A glutamate, with its negative charge and its capacity to accept hydrogen bonds, stands out among the mostly uncharged strand residues at one site on a DUF1801 domain-containing protein from Alphaproteobacteria. That protein is our target, and the binder is a nanobody, numbered sequentially along its chain. Every structure and every effect on binding here comes from computation, with nothing measured.

Target: MDSDGRQTWARLLTRFAAEETDVAAGCMMSAEALTFASKVFAFYSTKGGRIGLGCRLGRDYPIASLGLGDWQYLAPFKTKPPMRDWIVAGVGDLEKWPELCALALDLARNGKRPQP

Starting nanobody: QVQLQESGGGLVQAGGSLRLSCAASGNISSFPLLGWYRQAPGKERELVASILSSGVAFYADSVKGRFTISRDNAKNTVYLQMNSLKPEDTAVYYCAANSNGGVGIVNRPDNPYDYWGQGTQVTVSS

Folding the sequences together gives this model.
């Protein structure tokens, strides 16, 4: 169970860092992470013994459209509100981690842009 | 405060092998990024290899395929296995550890490492 999350993360880390322009493996504090242009867009969480993929999707992203059953907003501090621009997807959604990682990268690459 | 101490350097003939060790006085499991750097006379310090806590590693192009970085959290030690050594590998080798709360990147030569060892000399004779 936990090894499946670790293995999936390791494949994502290796694939994205090798295949995507301006993407590199790294760390954010104690967590392993993927960066785009030196800014973290995904990380591997083991906080509180709960395995998850952290993804930066932005404050207003319609998360319900992703069909996740095992997710929460990032809440690194019990005394502060959750950080609503980040989600953590648990191993219950392990099969969706590659899609989430790709989505977070696409949002990081495109940033906020005018749309027709 | 953490202290890092390198060992295993020395004189070796071209084509030979050495294994460098870096012993830490603190628990290296708390350091998400560890690295080996080298500095030859008259040159700037350069990144040789780095490793994340997961074991994901980066190697400079000049050492790829010849050097292997590893970490043993139980022994509180990081290693650099150097095979097929060349005279160009002659340098003082330093280990480094990042413990701050910032962002580290495995292939970035200018990561803000908090701790550095004193260095160990590697000399490769032709």
């Amino acid at each position: 169970m936990d090894s499946d999350g670790r293995q999936t993360w390791a494949r994502l880390l290796t694939r994205f860092a090798a295949e995507e322009t301006d993407v590199a493996a790294g760390c954010m504090m104690s967590a392993e992470a993927l960066t785009f242009a030196s800014k973290v867009f995904a990380f591997y969480s083991t906080k509180g013994g709960r395995i998850g993929l952290g993804c930066r999707l932005g404050r207003d992203y319609p998360i319900a459209s992703l069909g996740l059953g095992d997710w929460q907003y990032l809440a690194p501090f019990k005394t502060k509100p959750p950080m609503r621009d980040w989600i953590v997807a648990g191993v219950g959604d392990l099969e969706k981690w590659p899609e989430l990682c790709a989505l977070a990268l696409d949002l990081a690459r495109n940033g906020k842009r005018p749309q027709p | 405060q953490v202290q890092l101490q390198e060992s295993g350097g020395g004189l070796v003939q071209a084509g030979g092998s050495l294994r460098l060790s870096c012993a830490a006085s603190g628990n290296i499991s708390s350091f998400p990024l560890l690295g080996w750097y080298r500095q030859a006379p008259g040159k700037e310090r350069e990144l040789v290899a780095s490793i994340l806590s997961s074991g994901v590693a980066f190697y400079a192009d000049s050492v790829k395929g010849r050097f292997t970085i590893s970490r043993d959290n139980a022994k509180n030690t990081v290693y650099l296995q150097m095979n097929s050594l060349k005279p160009e590998d002659t340098a003082v080798y330093y280990c480094a550890a990042n413990s701050n709360g910032g962002v580290g990147i495995v292939n970035r030569p200018d990561n803000p490492y908090d701790y550095w060892g004193q260095g160990t000399q590697v000399t490769v004779s032709s």

In the starting model, the binder's CDR3 loop runs along the target, forming backbone hydrogen bonds with Ala25, Cys27 and Met29. CDR1 lies against Cys27 and Ser30, while CDR2 reaches helical Leu13 and that glutamate, Glu32. Each step makes one or more substitutions in the binder and is compared with the parent sequence, the best design so far.

What does Pro32→Val do in CDR1? It is predicted to be helpful, and is kept. Valine retains proline's contacts with the target's Cys27 and Ser30 and adds Ala31 and Glu32, while the binder's Leu33 now meets Cys27. Opening the proline ring may let the loop settle closer.

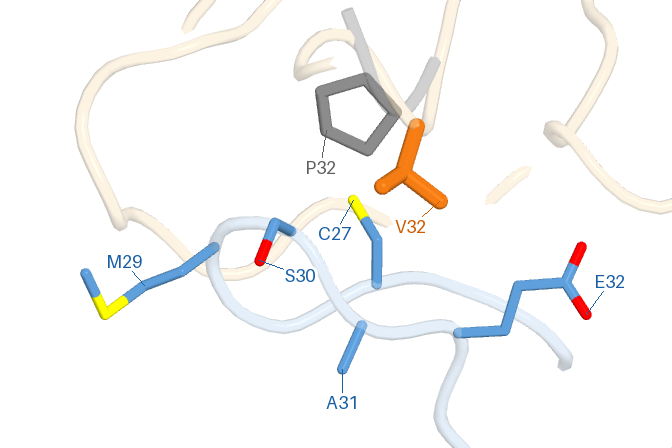
Pro32→Val near target Cys27, Ser30, Ala31 and Glu32, with the old side chain gray, the new one orange and target residues blue. Here and below, any dashes link polar atoms that lie close in one sampled model; the description keeps to bonds found in a majority of the models.

How does CDR3 respond to Gly102→His + Ile105→Tyr? The pair is predicted to be very harmful. Gly102 grazed the target from Cys27 to Met29 and Ile105 rested on Ser38, but the variant cannot be placed reliably. Either ring might crowd this stretch.

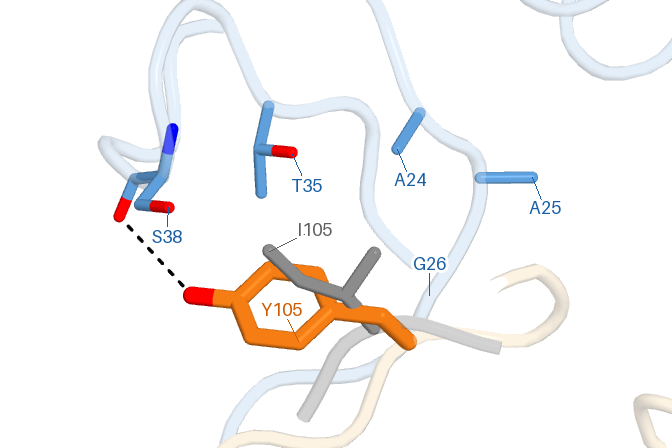
Ile105→Tyr with target Ala24, Ala25, Gly26, Thr35 and Ser38.

And Val56→Tyr, in CDR2? This substitution is predicted to be very helpful and joins the parent sequence. Valine reached only the target's Leu13, whereas tyrosine also covers Thr14 and Ala25. A broad ring spanning helix and strand apparently outweighs the contacts lost between binder Val32 and target Ala31, and binder Leu52 and target Ala25.

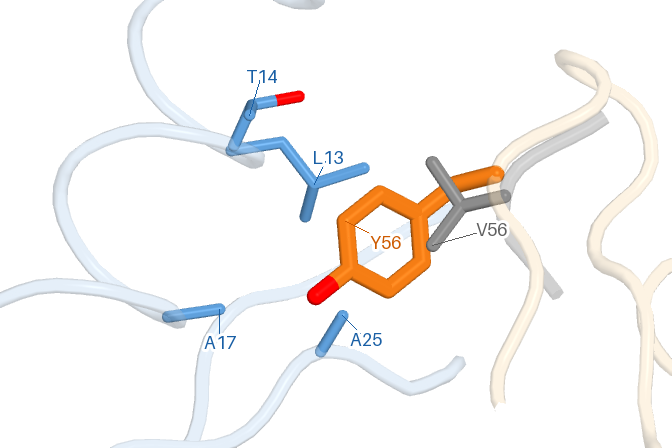
Val56→Tyr with target Leu13, Thr14, Ala17 and Ala25.

What follows from Ile105→Ser + Val106→Thr in CDR3? Together they are predicted to be very harmful. Ile105 lay against the target's Thr35 and Ser38, and Val106 both touched Ala25 and bonded to its backbone. With hydroxyls in their place, no dependable complex emerges, perhaps because one or both positions need nonpolar cover.

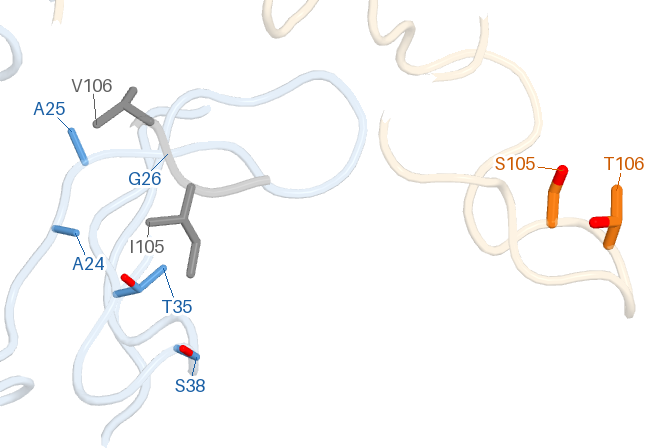
Ile105→Ser + Val106→Thr, laid onto the earlier design's pose, with target Ala25, Thr35 and Ser38.

How about Ser54→Glu + Gly104→Phe, spanning CDR2 and CDR3? The prediction is that this is very harmful. Glu54 reaches the target's Arg6 and Tyr44 but gives up serine's side-chain hydrogen bond to Glu32. Phe104 keeps the backbone bond to Cys27 and leans on that residue, while the binder's Leu33 loses it. Backbone bonds to Glu32 also shift, lost at binder position 53 and gained at 55 and 56. Neighbouring negative charges or the bulky ring could be responsible.

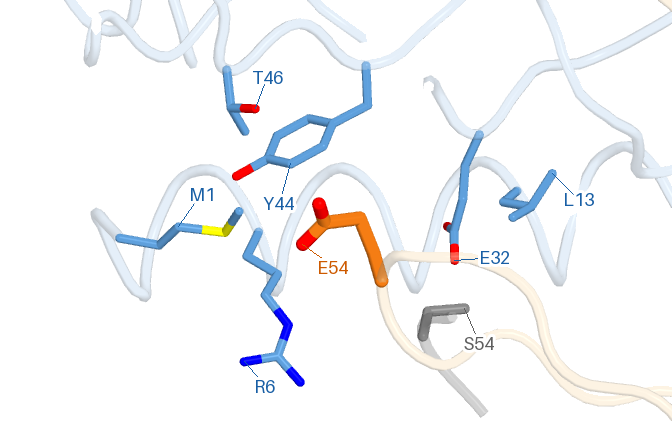
Ser54→Glu with target Arg6, Leu13, Glu32, Tyr44 and Thr46.

What happens with Gly102→Trp alone? It is predicted to be harmful. In this comparison, glycine forms a backbone hydrogen bond with the target's Met29, whereas tryptophan only brushes Cys27, Met28 and Met29. The bond may depend on a backbone shape that glycine adopts most easily.

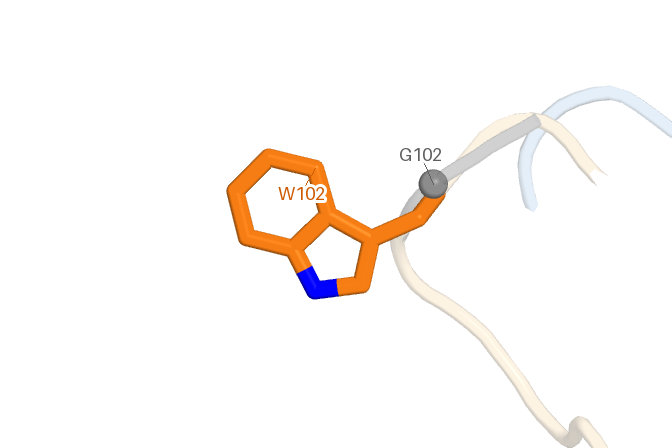
Gly102→Trp, with no target residue near enough to draw.

Where does Val106→Ile leave the design? It is predicted to be harmless but brings no gain, so valine stays. Both branched, nonpolar residues touch the target's Ala25 and bond to its backbone.

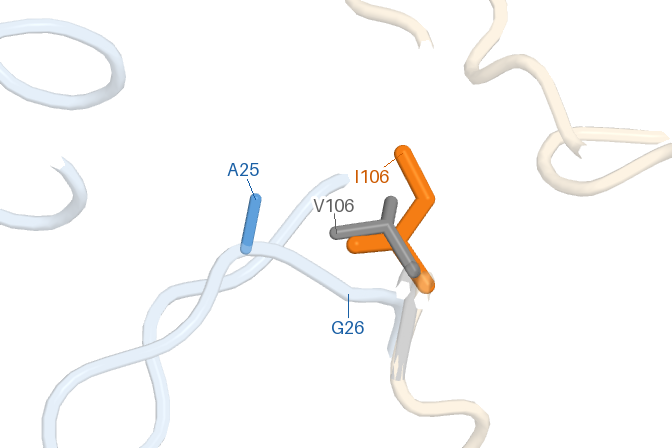
Val106→Ile with target Ala25 and Gly26.

What is the effect of Gly101→Asp in CDR3? This one is predicted to be very harmful. Glycine only skimmed the target's Met29, and aspartate makes no lasting contact. So small a change in contacts does not explain the outcome.

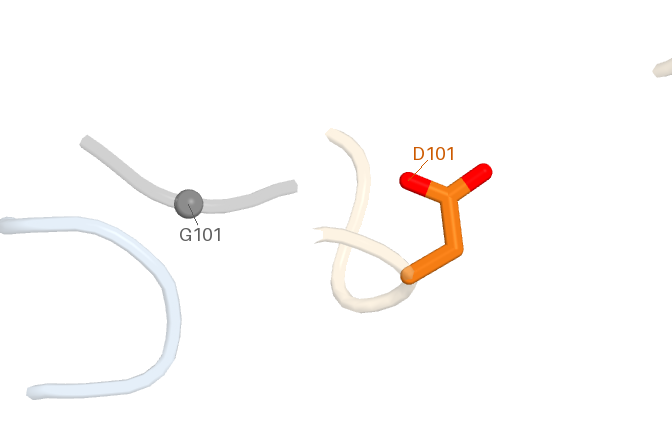
Gly101→Asp, with the old binder laid onto the new pose and no target residue near enough to draw.

And what of Gly104→Ala? The added methyl group is predicted to be harmless, with no advantage, and is not kept. The backbone bond to the target's Cys27 survives, although the binder's Leu33 loses touch with that cysteine.

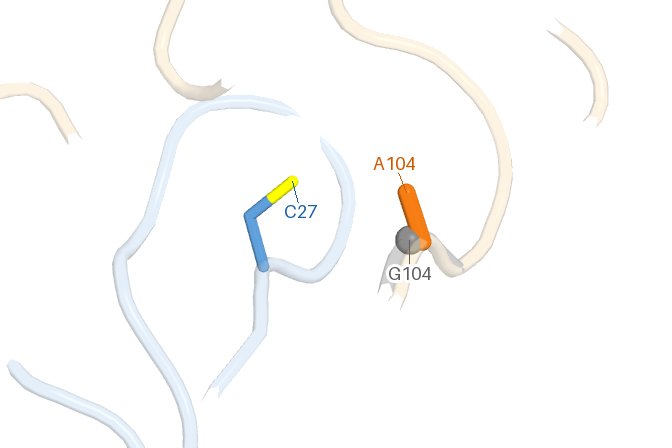
Gly104→Ala with target Cys27.

How does Tyr56→Arg fare? Arginine is predicted to be very harmful. Tyrosine covered the target's Leu13, Thr14 and Ala25, and the variant has no trustworthy placement. A flexible, charged side chain probably suits this largely nonpolar patch poorly.

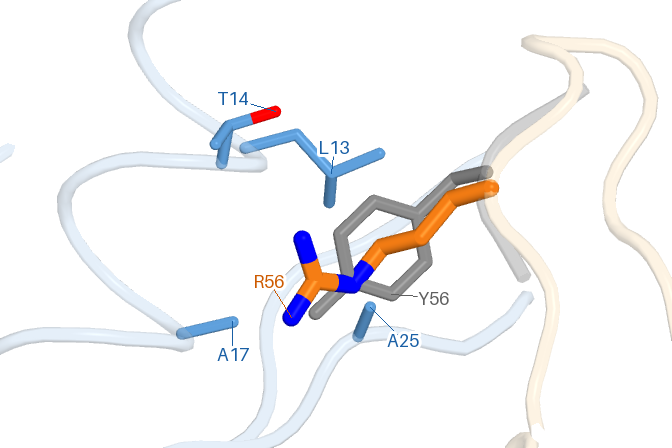
Tyr56→Arg with target Leu13, Thr14, Ala17 and Ala25.

What does Gly101→Asn bring? It is predicted to be helpful and is carried forward. Like glycine, asparagine only skims the target's Met29, though the binder's Leu52 regains Ala25. Asparagine and aspartate are similar in size, so their opposite outcomes suggest that charge matters here, perhaps through the loop's shape.

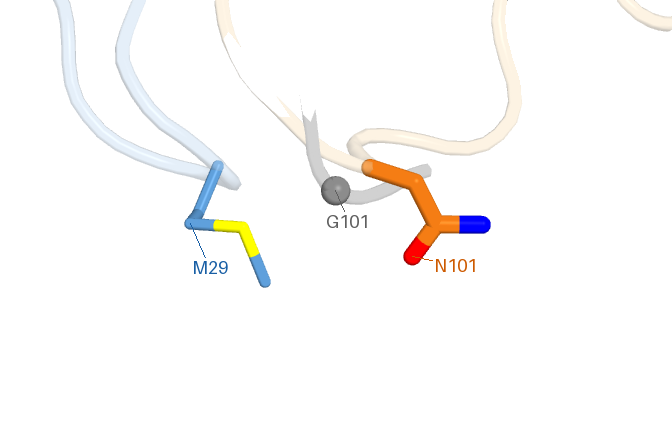
Gly101→Asn with target Met29.

What comes of Leu52→Gln + Ser54→Arg in CDR2? The combination is predicted to be very harmful. Leu52 sat against the target's Ala25, Gly26 and Glu32, and Ser54 hydrogen-bonded to Glu32, but the variant's position is uncertain. Glutamine may be too polar for leucine's place, or arginine may be repelled by the target's Arg6.

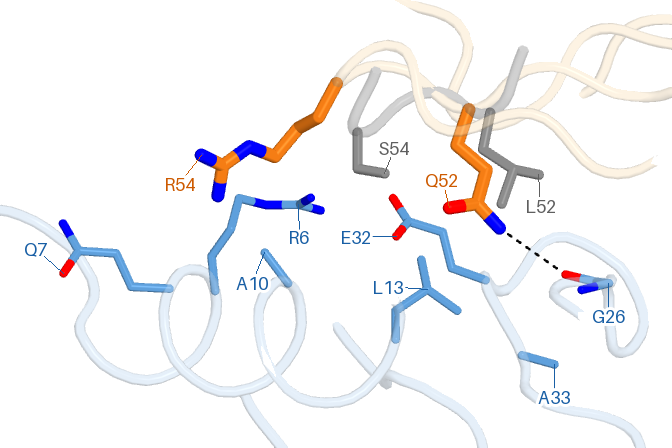
Leu52→Gln + Ser54→Arg with target Arg6, Leu13, Gly26 and Glu32.

How do Leu33→Ser + Ser53→Leu act across CDR1 and CDR2? They are predicted to be very harmful. Leu33 touched the target's Cys27 and Ser53 hydrogen-bonded to Glu32, and after the exchange no convincing arrangement is found. Lost nonpolar contact is one possible cause, but the two effects cannot be separated.

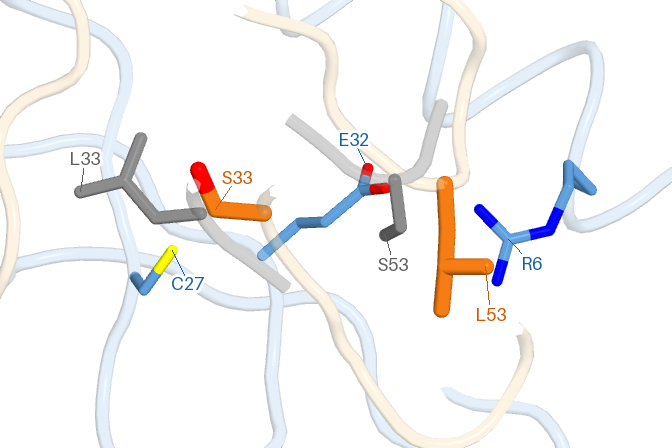
Leu33→Ser + Ser53→Leu with target Arg6, Cys27 and Glu32.

What does Tyr56→Val do in the present parent sequence? Restoring valine is predicted to be very harmful. Tyrosine now spans the target's Leu13, Thr14, Ala17 and Ala25, while valine reaches only Leu13, and the binder's Ile105 also loses Thr35. This supports the idea that the ring's coverage matters.

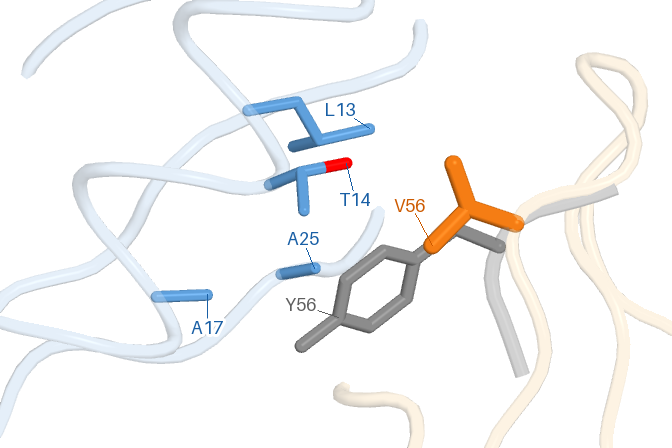
Tyr56→Val with target Leu13, Thr14, Ala17 and Ala25.

What about Ser53→Tyr + Ser54→Tyr? The pair is predicted to be helpful, and both enter the parent sequence. The serines' side-chain hydrogen bonds to the target's Glu32 disappear, but both positions keep backbone bonds to it, and Tyr54 lies against Arg6, Glu32 and Tyr44. That neutral ring may suit a surface of mixed charges, although neither substitution is tested alone.

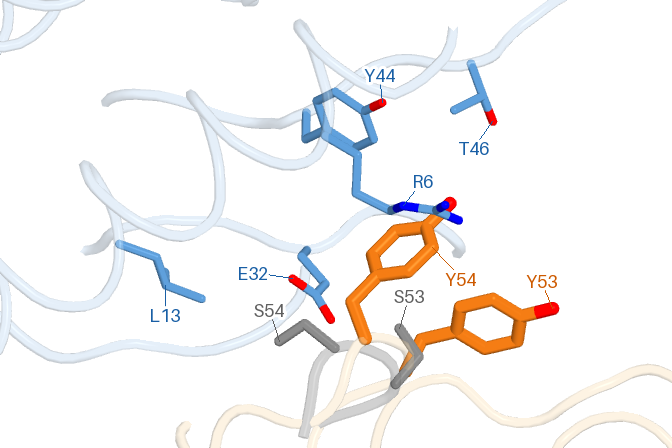
Ser53→Tyr + Ser54→Tyr with target Arg6, Leu13, Glu32, Tyr44 and Thr46.

How does the design take Tyr56→Ala + Arg108→Asp, in CDR2 and CDR3? This step is predicted to be harmful. Alanine leaves the tyrosine's patch almost bare, just grazing the target's Leu13, and Asp108 lacks arginine's faint contact with Ser38. Losing the ring is a plausible cause, though the charge reversal may contribute.

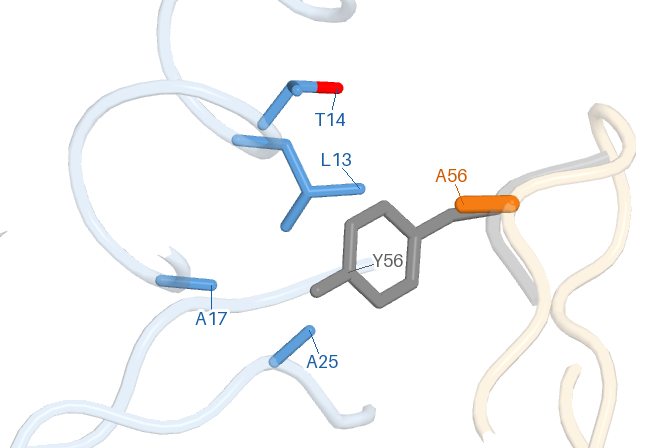
Tyr56→Ala with target Leu13, Thr14, Ala17 and Ala25.

And Arg108→Gln by itself? It is predicted to be harmless, without improving anything, so arginine remains. The faint contact with the target's Ser38 vanishes, suggesting that neither it nor the positive charge contributes much.

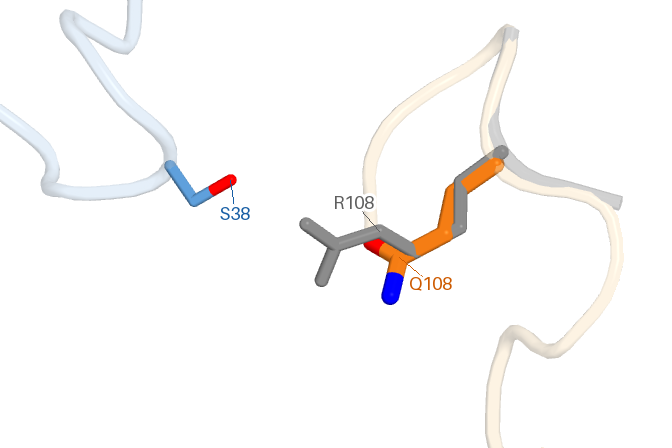
Arg108→Gln with target Ser38.

The best design overall carries Pro32→Val + Ser53→Tyr + Ser54→Tyr + Val56→Tyr + Gly101→Asn. It is predicted to bind far better than the start, with a confidently modelled interface.

Final nanobody: QVQLQESGGGLVQAGGSLRLSCAASGNISSFVLLGWYRQAPGKERELVASILYYGYAFYADSVKGRFTISRDNAKNTVYLQMNSLKPEDTAVYYCAANSNNGVGIVNRPDNPYDYWGQGTQVTVSS

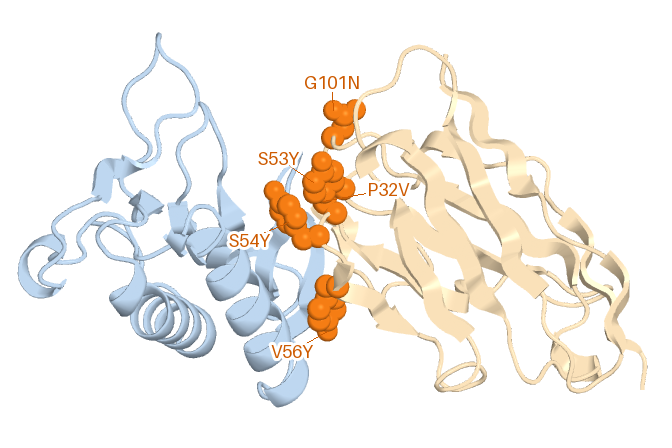
The whole final complex, with the target pale blue, the binder pale orange and side chains that differ from the start as orange spheres.

For this target, the predictions favor a CDR3 whose backbone at positions 102, 104 and 106 pairs with the target's Met29, Cys27 and Ala25. That means glycine at 102, glycine or alanine at 104, and valine or isoleucine at 106, with the binder's nonpolar Val103 and Ile105 covering target Val40, Thr35 and Ser38. Binder position 101 prefers neutral asparagine, while 108 accepts arginine or glutamine.

In CDR2, the clearest predicted preference is tyrosine at 56, over the target's Leu13, Thr14, Ala17 and Ala25. Tyrosines at 53 and 54 are favored as a pair around the target's Glu32, and the binder's Val32, Leu33 and Leu52 supply nonpolar contact along the target's Ala25 to Ser30.

The predictions argue against valine or arginine at binder position 56, aspartate at 101 and tryptophan at 102. Charges at 54, alanine at 56, rings at 104 or 105, and polar replacements at 33, 52, 105 or 106 also deserve caution, though each fared poorly only in combination with another substitution.